Q: The target is a transcription antitermination protein from Halobacteriales.

Target sequence: MNAADFLDGIRQEQQTELSRLGSSKSLYADTEGEMEEDAVLAAVADVFYHADSIFEDWADDADGAAADLLADAADLAGEQYGTVAGELDDHEPGDPSPLAEYLQGLDTDPERVAGVLGWALVVDNKIGQAVGFFVGQASPGTASTFRDVRGTVESLVDDAPDVLVDVCDSSDDEELAHDAAVGTVQAAYDDYFDTLEDLGVNPKPVC

Starting minibinder: DDDREDEELRRMAEQLLFKLEMLAKKNPDKREEYESLARQLKRLYRNGFTDEEALRQLREAIDAANIPLILAILRKLA

Modelled complex:
Amino acid sequence: MNAADFLDGIRQEQQTELSRLGSSKSLYADTEGEMEEDAVLAAVADVFYHADSIFEDWADDADGAAADLLADAADLAGEQYGTVAGELDDHEPGDPSPLAEYLQGLDTDPERVAGVLGWALVVDNKIGQAVGFFVGQASPGTASTFRDVRGTVESLVDDAPDVLVDVCDSSDDEELAHDAAVGTVQAAYDDYFDTLEDLGVNPKPVC
Amino acid sequence: DDDREDEELRRMAEQLLFKLEMLAKKNPDKREEYESLARQLKRLYRNGFTDEEALRQLREAIDAANIPLILAILRKLA
């Protein structure tokens, strides 16, 4: 297994899904049609809130390099939740998203590390759109905050493939990791698609 | 980073294109006007943006559904 080839393979297979998850319509879906500063902050805070809980539980169960990555991902999610929620007066996290529910079903270290990769790929795209939103709102402090948040999420995209090389001992482990990374992106994409349909919006990007 | 800043302006413009798409949908009596404005913005998007303040002014005009002002700003950017 080659770490760069694994990441490139996921990006190629999921290219349409990841592109759409980074579109302006994804931000519209995530805010339930309320593209306002507080709604964007709340939606992103929820993403980190649920990831923190999931990754913390996984880190407690894992060994070796997997445990180290999962602990780092949990620390990242908790810190970024605090950063984003700190922009709000009072944040009350919503129920777990379909993305969070899919992750909760992953059992093995190969699946869970790949789930972190899939999650980071999705979230990197979503936060990229949020940065553009806050630049457009003339909120330079918040835009700068979201640039920093994005940078920390990108570190997981960089690190997770190398950990997969360490934790995958067989072709069966590699297949489980592949299916978990793809399934994670697909869970987010299916939610995107269903939410836009409910809102009466065509899921194709405007450009 | 200049590449990251260009991405941010592109993301902002995409949001404005989506807002015009929604205005066309919600206002059938002005659909062709909003679609014409969207085509003009899309052309600018393809050529790249360097004027963040003009994009913010465009957002305010679009949020107000002020068609004459949207057109004036687009012509300035062209």

A: All structures and outcomes here are computed predictions, not measurements.

Q: Does E8Q in the binder compromise recognition of the target?

A: Yes, predicted recognition suffers badly. Binder E8 lies against target V131 and forms a salt bridge with target R147. With glutamine, similar in size but neutral, no reliable binding mode emerges, which suggests the charge matters.

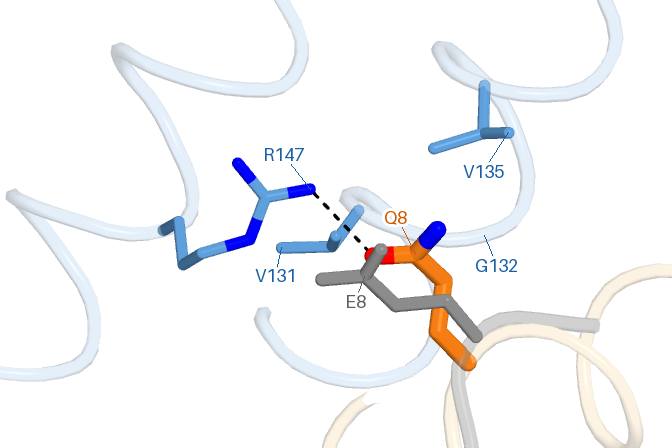
E8Q near target V131, V135 and R147, with the old side chain gray, the new one orange and target residues blue. In every panel, a dashed line is a polar contact in that particular model; the description keeps to bonds found in a majority of the models.

Q: What consequence does L71E have for binding?

A: Predicted binding becomes stronger, and L71E is carried forward. Neither side chain at this helix 4 position keeps contact with the target, so the contacts do not explain the gain.

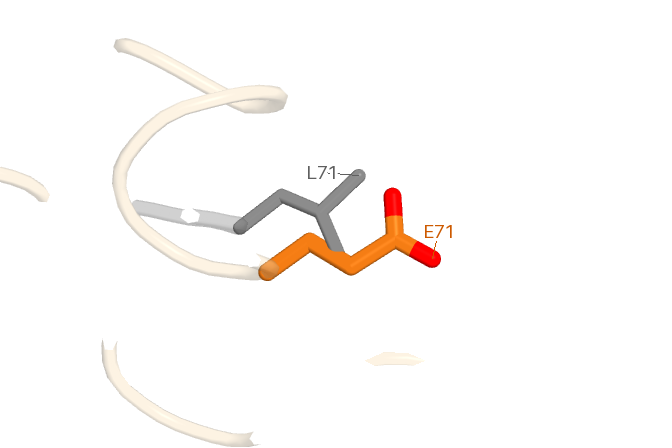
L71E, with no target residue near enough to draw.

Q: Is the interaction likely to be reinforced by R56L?

A: No, it is likely much weaker than in the best design so far. In binder helix 3, arginine reaches target G136 and A138, while leucine reaches only G136. The longer, polar side chain may suit this helix end better.

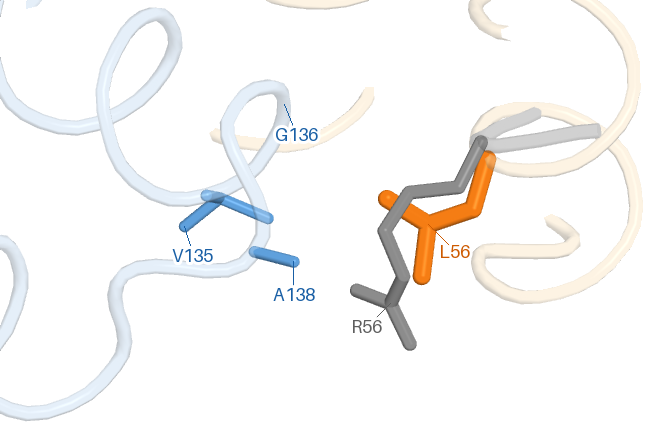
R56L beside target V135, G136 and A138.

Q: Is A13M/F18L tolerated without loss of affinity?

A: Yes, predicted affinity even improves, and both substitutions are kept. In helix 1, position 13 has no lasting target contact. L18 retains target K25, Y28 and V206, trading M35 and V201 for S24, while binder M22 gains target Y28. A smaller hydrophobic residue may let the helix settle better, but neither substitution can be credited alone.

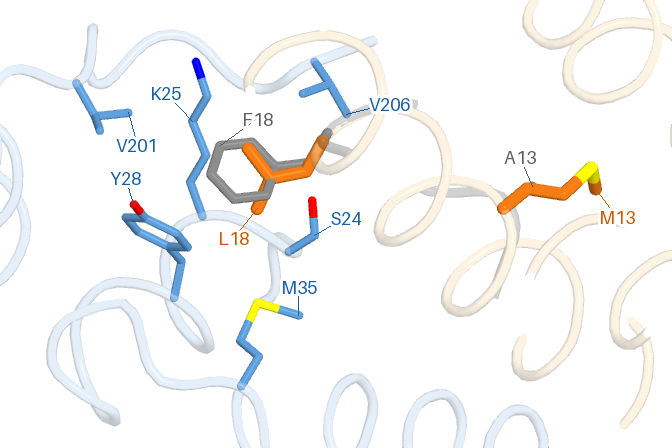
A13M/F18L with target S24, K25, Y28, M35, V201 and V206.

Q: Does S36R/E52V compromise recognition?

A: No, predicted recognition is essentially unaffected, and the pair is not adopted. Position 36, in helix 2, makes no steady contact either way. In helix 3, glutamate rests against target V135 and valine only grazes it, so that contact seems dispensable.

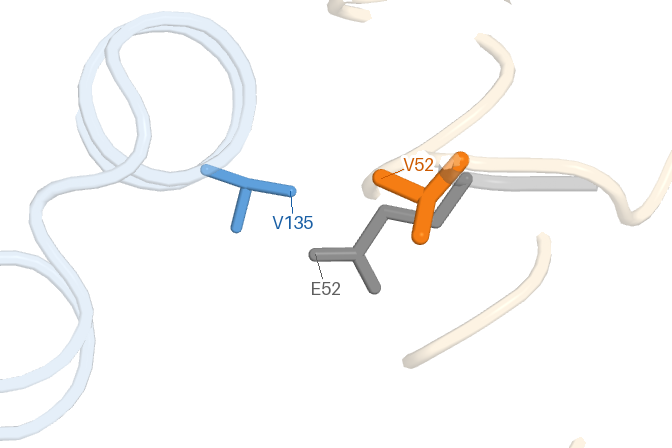
E52V beside target V135.

Q: What does Q15R/R56K do to binding?

A: Predicted binding becomes far weaker, with no dependable placement of the binder. Its Q15 nestles among target S24, M35, Q129 and F133, hydrogen bonding to Q129's backbone and side chain, while its R56 meets target A138. Arginine may be too large at 15, though either substitution could be responsible.

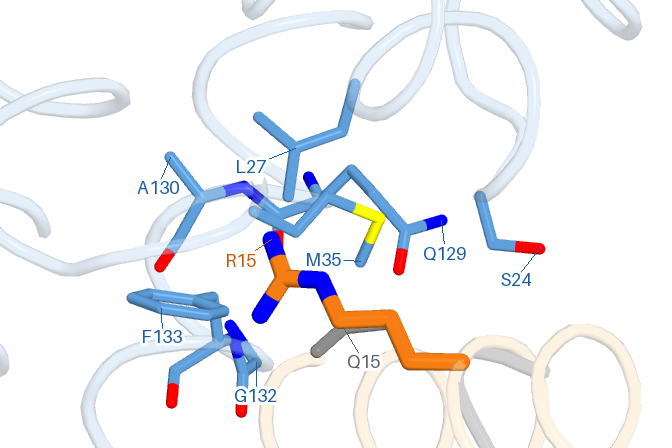
Q15R overlaid on the earlier pose, among target S24, M35, Q129 and F133.

Q: Is Y45K/R56L likely to reinforce the interaction?

A: No, it likely undermines it severely, leaving no convincing complex. Binder Y45, in helix 2, normally touches target C207, and binder R56 touches target A138. R56L is already damaging alone, so the effect of Y45K is unclear.

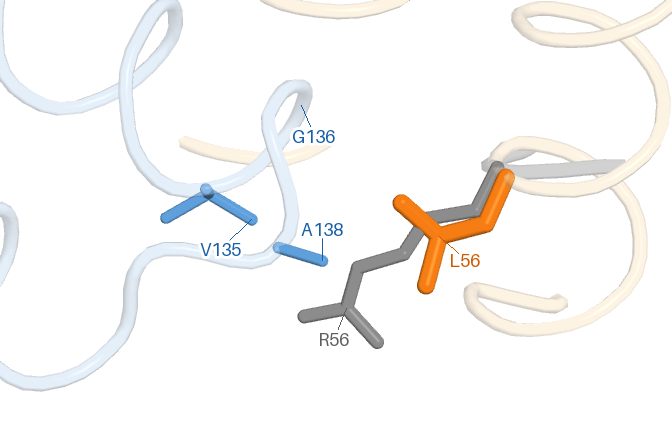
R56L near target V135, G136 and A138.

Q: Is M22K tolerated without loss of affinity?

A: No, predicted affinity falls sharply, and the binder's position becomes uncertain. Its M22 lies against target Y28 and V201, a hydrophobic patch that probably cannot compensate a lysine's charge.

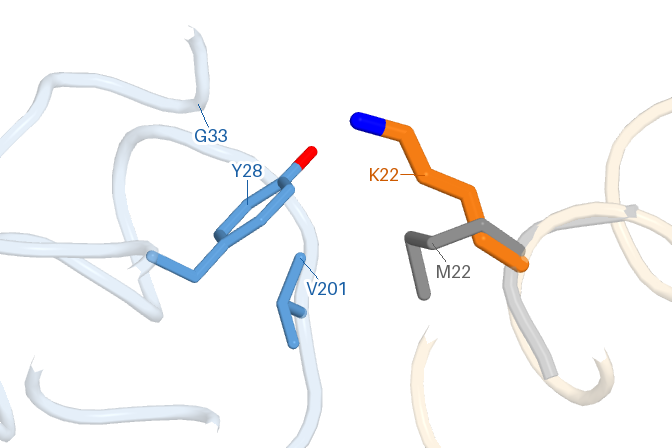
M22K overlaid on the earlier pose, near target Y28 and V201.

Q: Does L17V compromise recognition?

A: Yes, predicted recognition is heavily compromised. Leucine reaches from helix 1 to target V206 and C207, and valine seems too short to do so. The salt bridges from binder R4 and E7 to target E154 and R150 also disappear, suggesting that the helix shifts.

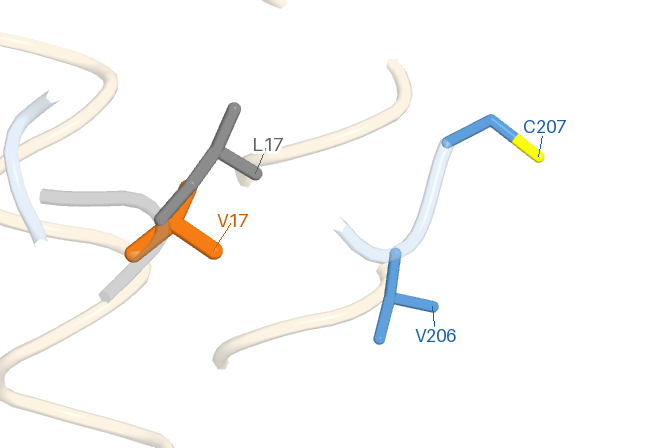
L17V beside target V206 and C207.

Q: What consequence does E52K have for binding?

A: Predicted binding becomes weaker. Lysine touches target V135 just as glutamate does, so the contacts do not explain the loss. Since the design with valine here holds up, added positive charge is a likelier cause than lost negative charge.

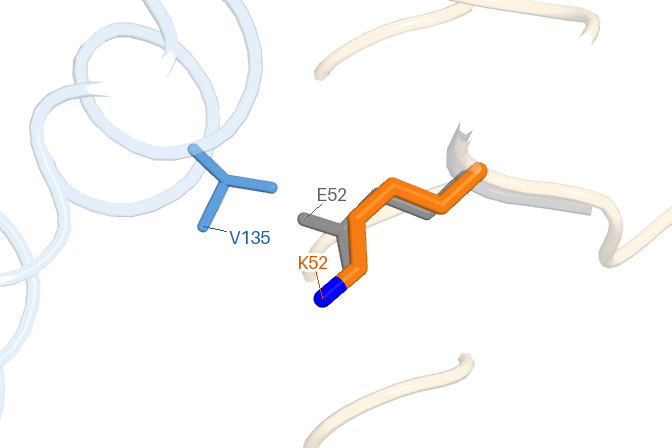
E52K beside target V135.

Q: Is the interaction likely to be reinforced by R59Q?

A: No, it is likely left as is, and R59 stays. Glutamine preserves the hydrogen bond from helix 3 to the backbone of target G136, and binder R56 gains one there too. Hydrogen bonding may matter more than charge at this position.

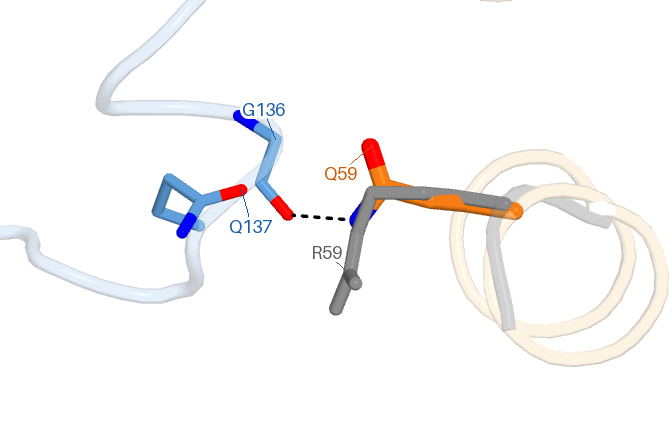
R59Q beside target G136 and Q137.

Q: Does the binder tolerate K25G/E52R without losing affinity?

A: No, predicted affinity drops. Glycine removes binder K25's hydrogen bond to the backbone of target G200. Binder R52 still touches target V135 but sits near target R147. Repulsion would fit the E52K result, although both substitutions may contribute.

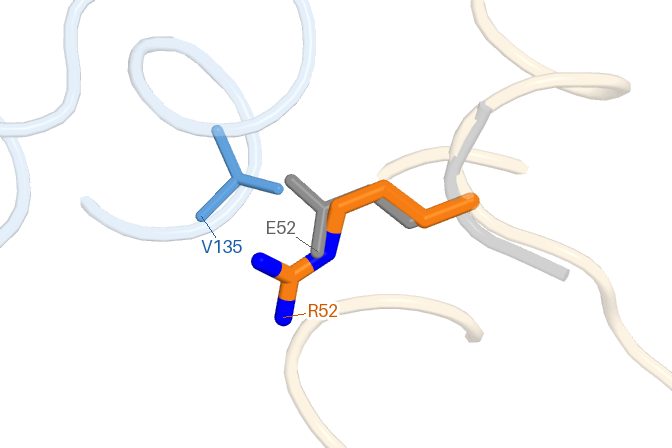
E52R beside target V135.

Q: Does K42L compromise recognition?

A: No, predicted recognition is about the same, and K42 stays. From helix 2, lysine only brushes target V206 and leucine only brushes target C207, so little seems to depend on either.

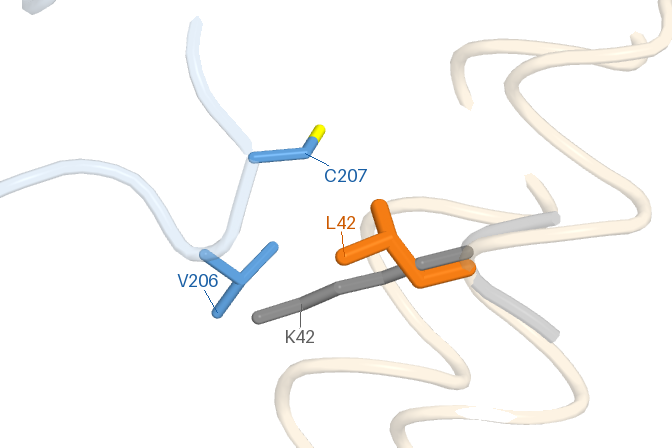
K42L near target V206 and C207.

Q: How does Q15M/K42A affect binding?

A: Predicted binding becomes much weaker. Methionine keeps glutamine's neighbors and adds target L27, but loses the hydrogen bonds to target Q129. Alanine gives up only a marginal contact. Since position 42 accepts leucine, the lost hydrogen bonds are the more plausible cause.

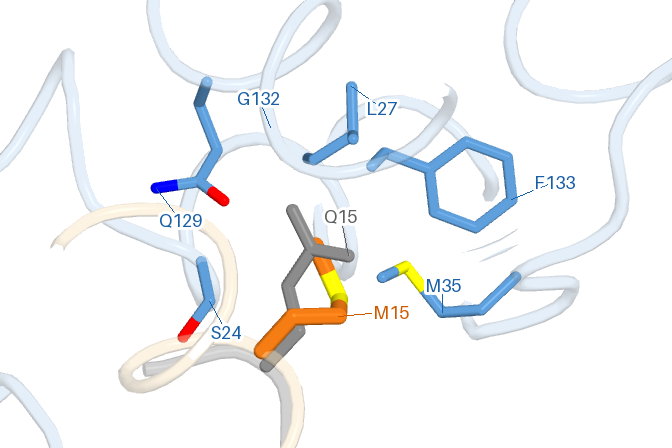
Q15M among target S24, L27, M35, Q129 and F133.

Q: Is R11H/E14W likely to reinforce the interaction?

A: No, it likely weakens it greatly, and no trustworthy bound arrangement remains. Binder R11 hydrogen bonds to the backbone of target G22, and binder E14 to target S24 and Q129. A shorter histidine, a bulky tryptophan or both could disrupt this polar network.

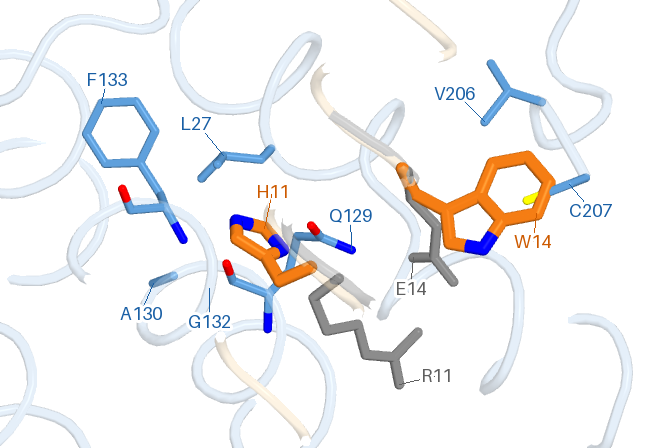
R11H/E14W overlaid on the earlier pose, near target L27, Q129, F133 and C207.

Q: Is L17K tolerated without loss of affinity?

A: No, much of the predicted affinity is lost, and the binder cannot be placed reliably. Together with L17V, this suggests that target V206 and C207 need a partner that is both hydrophobic and long enough.

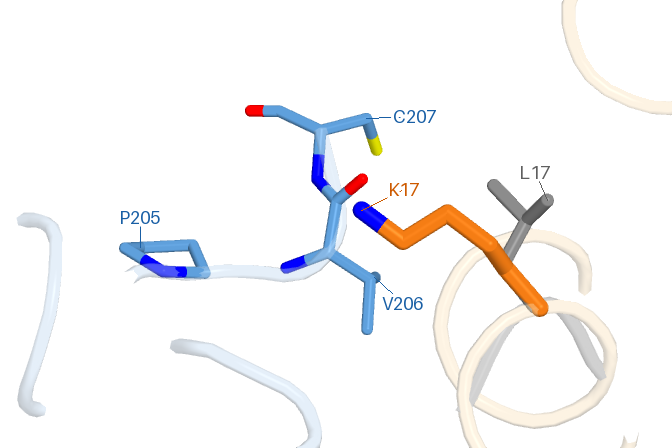
L17K overlaid on the earlier pose, beside target P205, V206 and C207.

Q: Does M12F compromise recognition?

A: No, predicted recognition improves, making this the best design so far. Both helix 1 side chains lie against target G136, and binder R59 loses its packing there. A flat ring may cover the exposed glycine backbone better, though no new contact accounts for the gain.

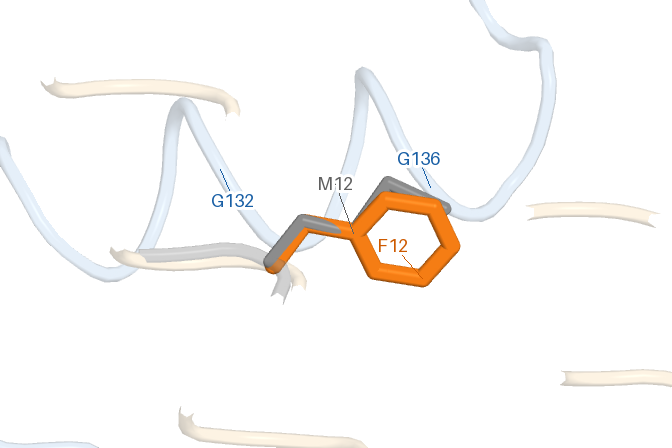
M12F beside target G132 and G136.

Q: What consequence does E8D/E14D have for binding?

A: Predicted binding becomes weaker. Binder D8 keeps target V131 and the R147 salt bridge but loses V135. Binder D14 engages target S24 more but loses the hydrogen bond to target Q129. Charge is conserved, so reach probably matters at one or both positions.

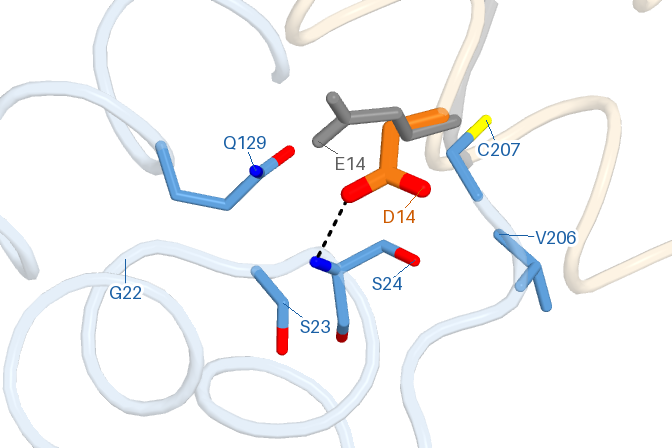
E14D near target G22, S24, Q129 and C207.

Q: Which design is best overall?

A: The one carrying M12F/A13M/F18L/L71E, which is predicted to bind far better than the start, with a confidently modelled interface.

Its sequence: DDDREDEELRRFMEQLLLKLEMLAKKNPDKREEYESLARQLKRLYRNGFTDEEALRQLREAIDAANIPLIEAILRKLA

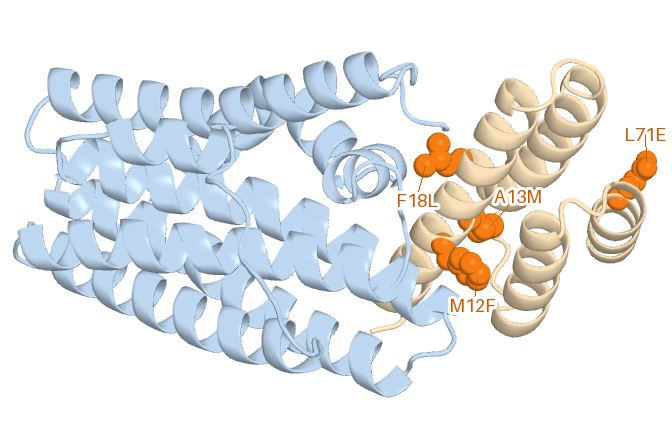
The whole final complex, with the target pale blue, the binder pale orange and the M12F/A13M/F18L/L71E side chains as orange spheres.

Q: What does this target want from a binder?

A: The predictions favor an interface carried by helix 1. Its polar anchors are glutamate at 8 for target R147 and glutamine at 15 for target Q129, alongside hydrogen bonds from binder R11 and E14. Its hydrophobic contacts come from phenylalanine at 12 over target G136, leucine at 17 against target V206, methionine at 22 against target Y28 and V201, and possibly leucine in preference to phenylalanine at 18. In helix 3, arginine is favored at 56, while binder positions 42 and 59 allow some variation.

The predictions argue against neutralizing binder position 8, shortening 17, or putting lysine at 17, 22 or 52. Less directly, they also disfavor removing the hydrogen bonds at 15 or shortening the acidic side chains at 8 and 14.